The surface this binder covers is a mostly helical, largely nonpolar patch on a JAB1/MPN/MOV34 metalloenzyme domain-containing protein from Paenibacillus. The binder is a 69-residue minibinder. All structures and binding effects described here are inferred by computation, and none has been observed experimentally.

Target sequence: MEETMSNPSGSIHRIEFPCSVLKRIEDHVRTCYPEEACGVLLGYDANGGLITVTEFLPIKNTADQPLHAFTLHPAEWTSVVLTRPDLVGLFHSHPHTPPEPSAKDLAELEAFGSLLRIYAIGTPFRVSDGFRLKLATYEVTMPDHSGSIGHLNDNAGPAAPSPAHCRAQRYHLQPVPYASLK

Starting binder: MKDFEKEFIEEVVKTLEKNPPSERLEERIVQLAKSYIYENDLSEDEQREFIRAVRKAVEKEAKKAEKKN

The binder's first two helices lie against a target stretch running from Pro74 to Leu82 and a neighboring one from Glu110 to Leu115. Each mutant is made from the best design so far, called the parent, and compared with it.

## Mutant 1

With binder Arg24 to Trp, Ser35 to Pro, Ile37 to Val and Tyr38 to Phe, the predicted interaction loses much of its strength. All lie in helix 2. In the parent, Ser35 rests on target Ala111 and Tyr38 on Glu110 and Ala111, while the other two make no lasting contact. The mutant cannot be placed reliably on the target, and no single mutation can be blamed from this result.

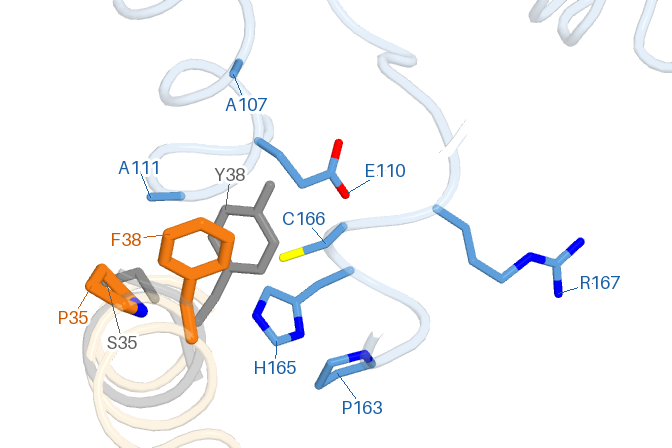
Tyr38 to Phe and Ser35 to Pro near target Glu110 and Ala111, with old side chains gray, new ones orange and target residues blue. In every panel, a dashed line is a polar contact in that particular model; the discussion ignores those that don't recur across predictions.

## Mutant 2

Tyr36 to Ser seems, in the prediction, to hurt binding badly. The helix 2 tyrosine lies against target Pro74, and with serine no dependable complex emerges. Aromatic rings stack well on proline, and serine is probably too small to cover it.

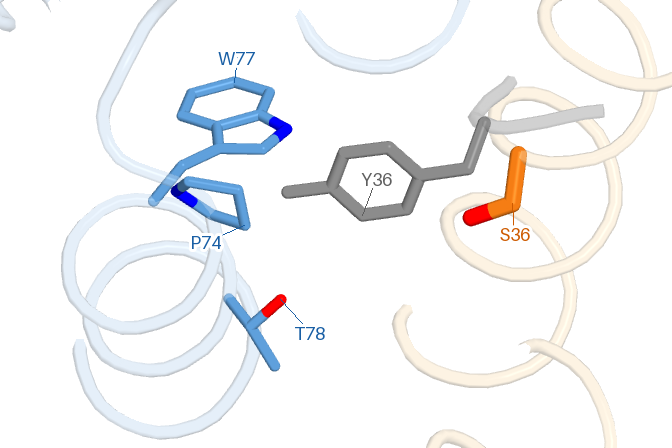
Tyr36 to Ser beside target Pro74, Trp77 and Thr78.

## Mutant 3

Judged against the parent, Ser35 to Pro alone confers greatly diminished predicted binding. Serine touches target Ala111, whereas the proline mutant has no trustworthy placement. Proline lacks the backbone NH needed for helical hydrogen bonding and probably distorts helix 2. This mutation could suffice to explain mutant 1.

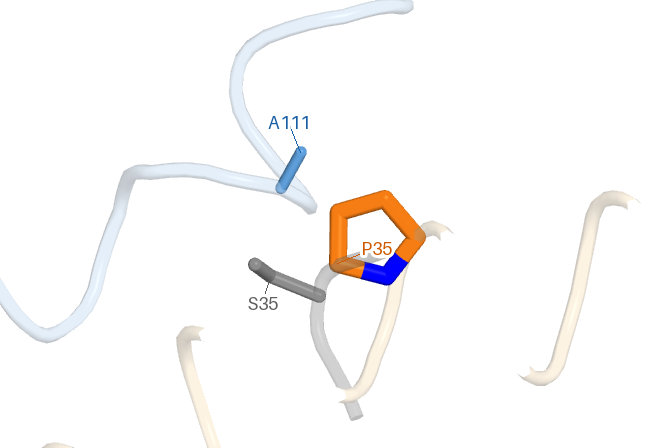
Ser35 to Pro beside target Ala111.

## Mutant 4

With Phe8 to Lys, Arg28 to Val, Leu32 to Met and Ser35 to Asp, affinity will probably fall steeply. In the parent, Phe8 of helix 1 meets target Thr78. On helix 2, Arg28 meets Leu115, Leu32 covers Trp77, Thr78 and Val81, and Ser35 meets Ala111. The mutant's position is uncertain. Burying new charges may be costly, but the effects cannot be separated.

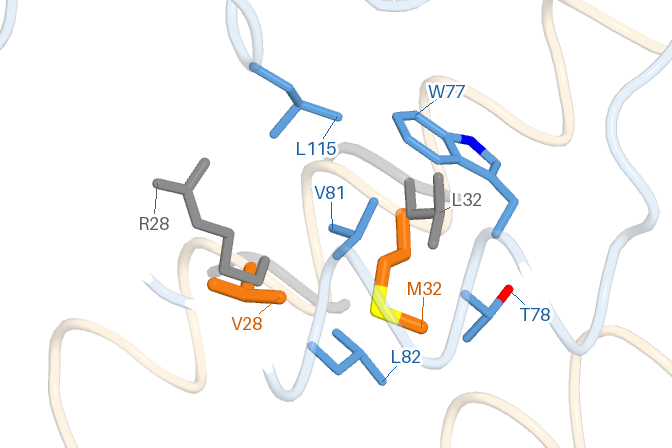
Leu32 to Met and Arg28 to Val, laid onto the parent's position near target Trp77, Thr78, Val81 and Leu115.

## Mutant 5

The Arg24 to Met mutant loses predicted strength against the parent. Arginine has no stable target contact, while methionine reaches Pro85. Binder Arg28 also gains a hydrogen bond to the backbone of target Arg84, and Leu32 reaches Leu82. However, binder Phe4 leaves Pro74 and Ile29 leaves Leu82, suggesting that the new contacts come at the expense of more useful ones.

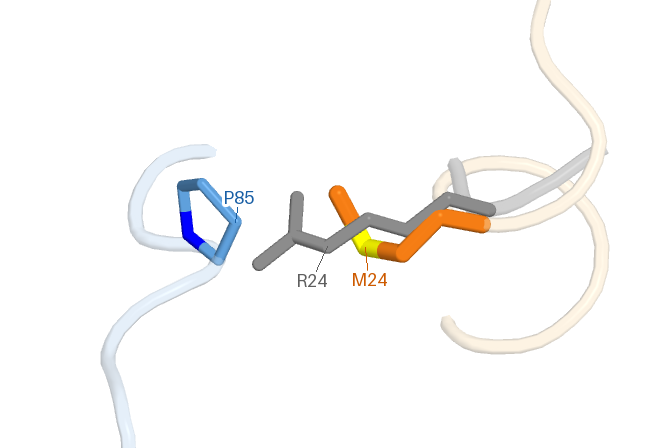
Arg24 to Met beside target Pro85, with the old binder laid onto the new position.

## Mutant 6

Phe4 to Pro looks very harmful to modelled binding. Phe4, early in helix 1, sits on target Pro74, and without it the binder finds no convincing placement. The lost ring may matter, as may proline's constraint on the backbone.

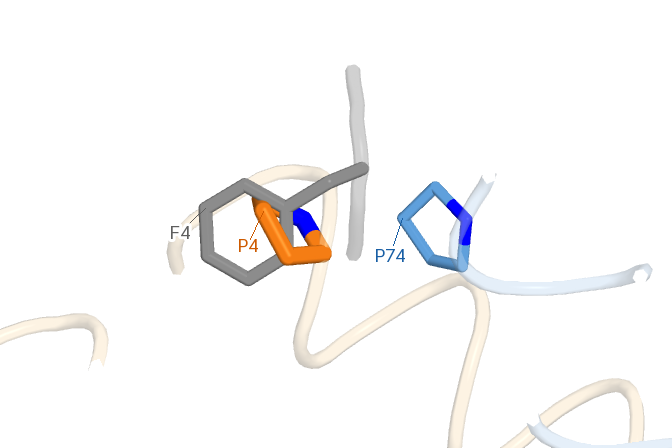
Phe4 to Pro beside target Pro74.

## Mutant 7

Relative to the parent, Tyr38 to Met confers improved predicted binding. Both side chains lie against target Glu110 and Ala111, so the contacts do not explain the gain. Flexible methionine may fit the alanine methyl and the glutamate's carbon chain better than a rigid ring. This mutant becomes the parent.

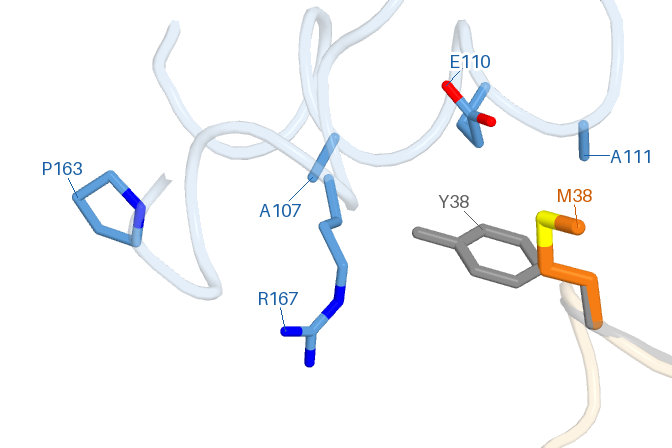
Tyr38 to Met beside target Glu110 and Ala111.

## Mutant 8

Given Glu11 to Ile, Ile29 to Val, Tyr36 to Arg and Met38 to Ile, affinity will probably decrease. In helix 1, Ile11 keeps target Thr78 and reaches Ala75, but gives up glutamate's contact and hydrogen bond with Ser79. Val29 and Ile38 keep their predecessors' partners. Arg36 retains tyrosine's contact and backbone hydrogen bond with Pro74, and adds a hydrogen bond to Thr78.

Elsewhere, binder Leu32 gains Leu82 and Ser35 bonds to the Ala111 backbone, but Phe4 again leaves Pro74. New hydrogen bonds do not guarantee a better design.

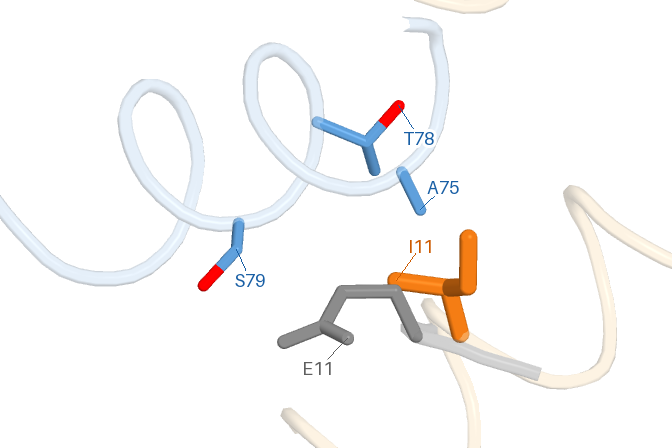
Glu11 to Ile beside target Ala75, Thr78 and Ser79.

## Mutant 9

With Phe4 to Leu, Val12 to Thr, Thr15 to Ser and Leu32 to Phe, the computed interaction becomes far weaker. In the parent, Phe4 covers target Pro74, Val12 grazes Thr78 and Leu82, Thr15 meets Leu82, and Leu32 sits centrally on Trp77, Thr78 and Val81. No reliable complex is predicted. Crowding at position 32 and reduced nonpolar surface on helix 1 are both possible causes.

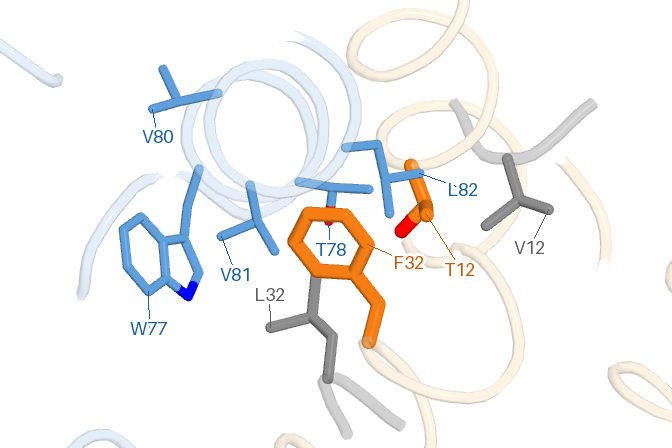
Leu32 to Phe and Val12 to Thr, laid onto the parent's position near target Trp77, Thr78, Val81 and Leu82.

## Mutant 10

Ile9 to Val is predicted to hurt binding. Neither residue at this helix 1 position holds a target contact, yet binder Arg28 loses Leu115. The effect appears indirect, perhaps through the binder's internal packing.

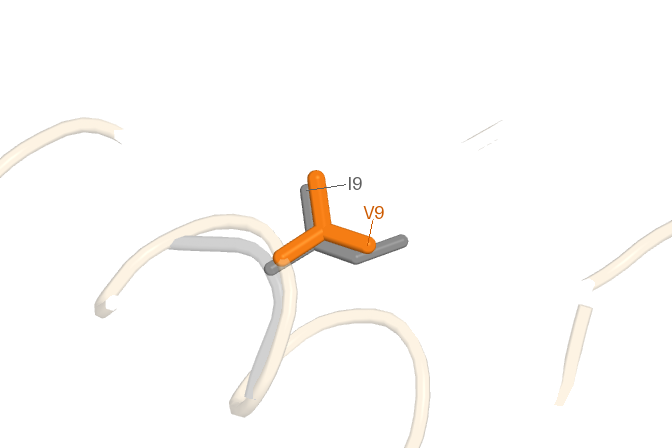
Ile9 to Val, with no target residue close enough to draw.

## Mutant 11

Compared with the parent, Phe4 to Met gives much poorer predicted binding. Methionine still touches target Pro74, but binder Glu11 loses its contact and hydrogen bond with Ser79, and Arg28 loses Leu115. New contacts from binder Arg24 to Pro85 and Glu39 to Ala111 do not compensate. Every replacement tried for Phe4 appears in a much poorer mutant, suggesting that its ring helps seat the binder.

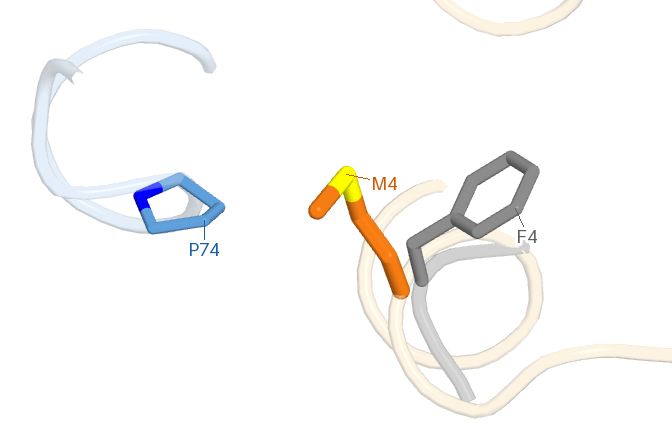
Phe4 to Met beside target Pro74, with the old binder laid onto the new position.

## Mutant 12

With Gln31 to Ile, affinity will probably increase. On helix 2, glutamine only brushes target Ser114 and Leu115, whereas isoleucine settles against Leu115. A branched hydrocarbon plausibly suits that leucine better than a polar amide does. This mutant becomes the parent.

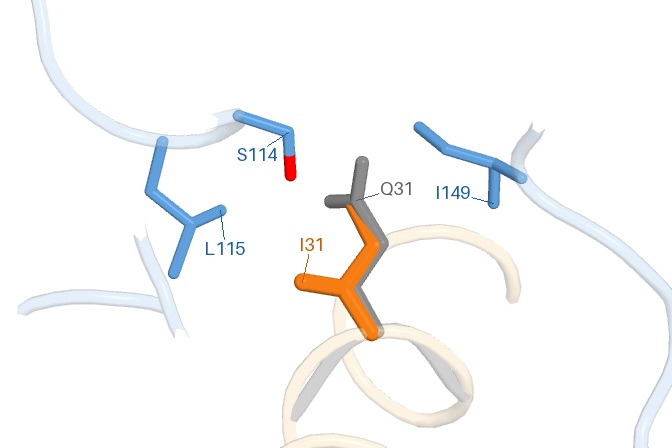
Gln31 to Ile beside target Ser114 and Leu115, with the old binder laid onto the new position.

## Mutant 13

The Ile29 to Val mutant keeps about the parent's predicted strength. Both residues touch target Leu82, and binder Glu11 picks up Ala75. Isoleucine's extra carbon seems dispensable, but the parent is retained.

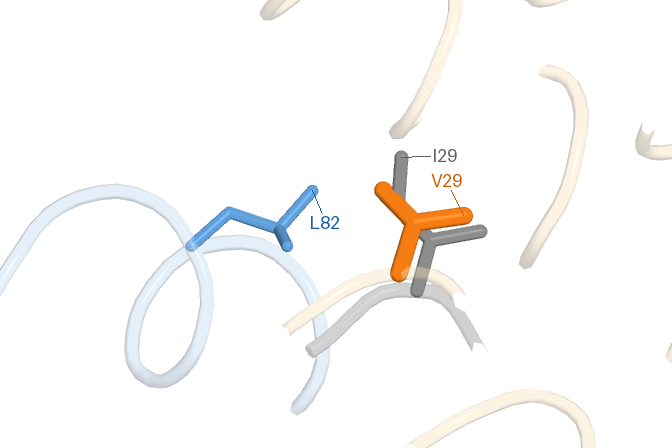
Ile29 to Val beside target Leu82.

## Mutant 14

Together, Glu7 to Leu, Leu16 to Phe, Arg28 to Lys and Tyr36 to Phe seem to help modelled binding. In helix 1, Leu7 makes fuller contact with target His73, Pro74 and Ala75, which glutamate only skims. Position 16 has no persistent target contact either way. Lys28 stays on Val81 but gives up arginine's hydrogen bond to that residue's backbone and its contact with Leu115. Phe36 remains on Pro74, so the hydroxyl appears unnecessary. No single mutation earns the credit, and all four pass into the new parent.

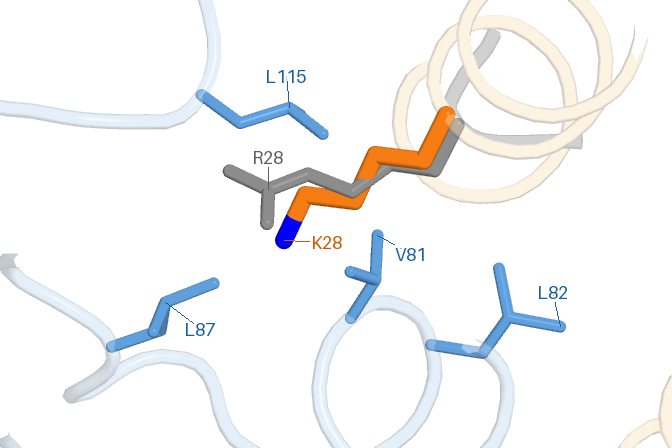
Arg28 to Lys near target Val81, Leu82 and Leu115.

## Mutant 15

Judged against the parent, Ser35 to Gly confers better predicted binding. Serine presses on target Ala111, while glycine scarcely reaches Ala111 and Phe112. Binder Leu32 and Phe36, however, now both meet Phe112. Removing the side chain probably lets helix 2 approach more closely, outweighing glycine's usual cost to a helix. This mutant becomes the parent.

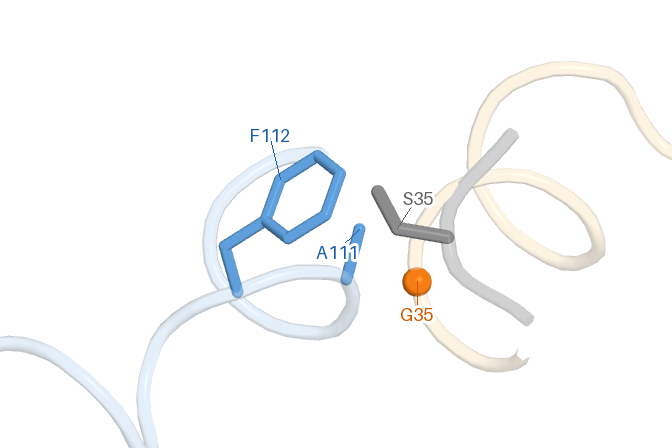
Ser35 to Gly beside target Ala111 and Phe112.

## Mutant 16

If Leu7 is returned to Glu, affinity will probably stay put. Glutamate keeps target Pro74 and Ala75, perhaps through its carbon chain, and loses His73. Leucine therefore seems inessential here, and may not have driven the gain in mutant 14. The parent is retained.

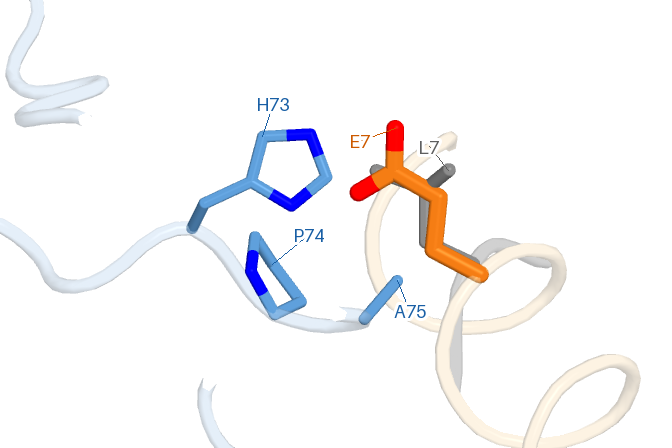
Leu7 to Glu beside target His73, Pro74 and Ala75.

## The resulting design

The best design is mutant 15, which has a confidently modelled interface and is predicted to bind far better than the start. It carries Glu7 to Leu, Leu16 to Phe, Arg28 to Lys, Gln31 to Ile, Ser35 to Gly, Tyr36 to Phe and Tyr38 to Met.

Final binder: MKDFEKLFIEEVVKTFEKNPPSERLEEKIVILAKGFIMENDLSEDEQREFIRAVRKAVEKEAKKAEKKN

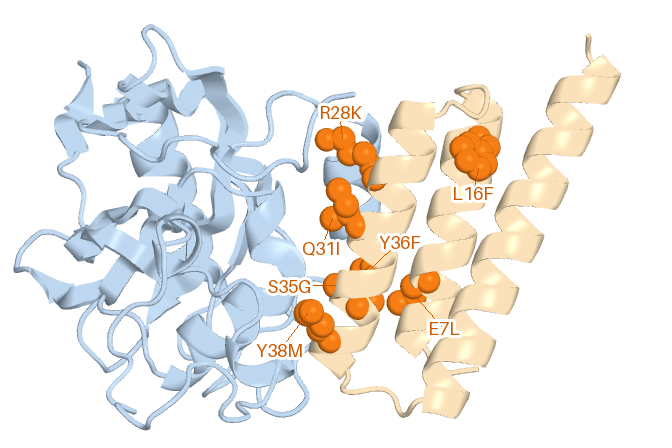
The whole final complex, with the target pale blue, the binder pale orange and side chains that differ from the start as orange spheres.

## What the target wants

The predictions favor a close, mostly nonpolar fit, with aromatic rings at binder positions 4 and 36 against target Pro74. Binder Leu32 occupies the center, touching Trp77, Thr78, Val81, Leu82 and Phe112, although it is never tested alone. Around it, binder Phe8 meets Thr78, Glu11 meets Ala75, Thr78 and Ser79, Lys28 meets Val81, and Thr15, Leu25 and Ile29 surround Leu82.

Against the target's other stretch, the predictions favor isoleucine at binder position 31 for Leu115, flexible methionine at 38 for Glu110 and Ala111, and glycine at 35 to make room. Position 7 accepts leucine or glutamate, and position 29 isoleucine or valine.

They disfavor proline within helix 2, replacing Phe4, shrinking position 36 to serine, trimming Ile9, and gaining outlying contacts, as Met24 does, while established ones are lost.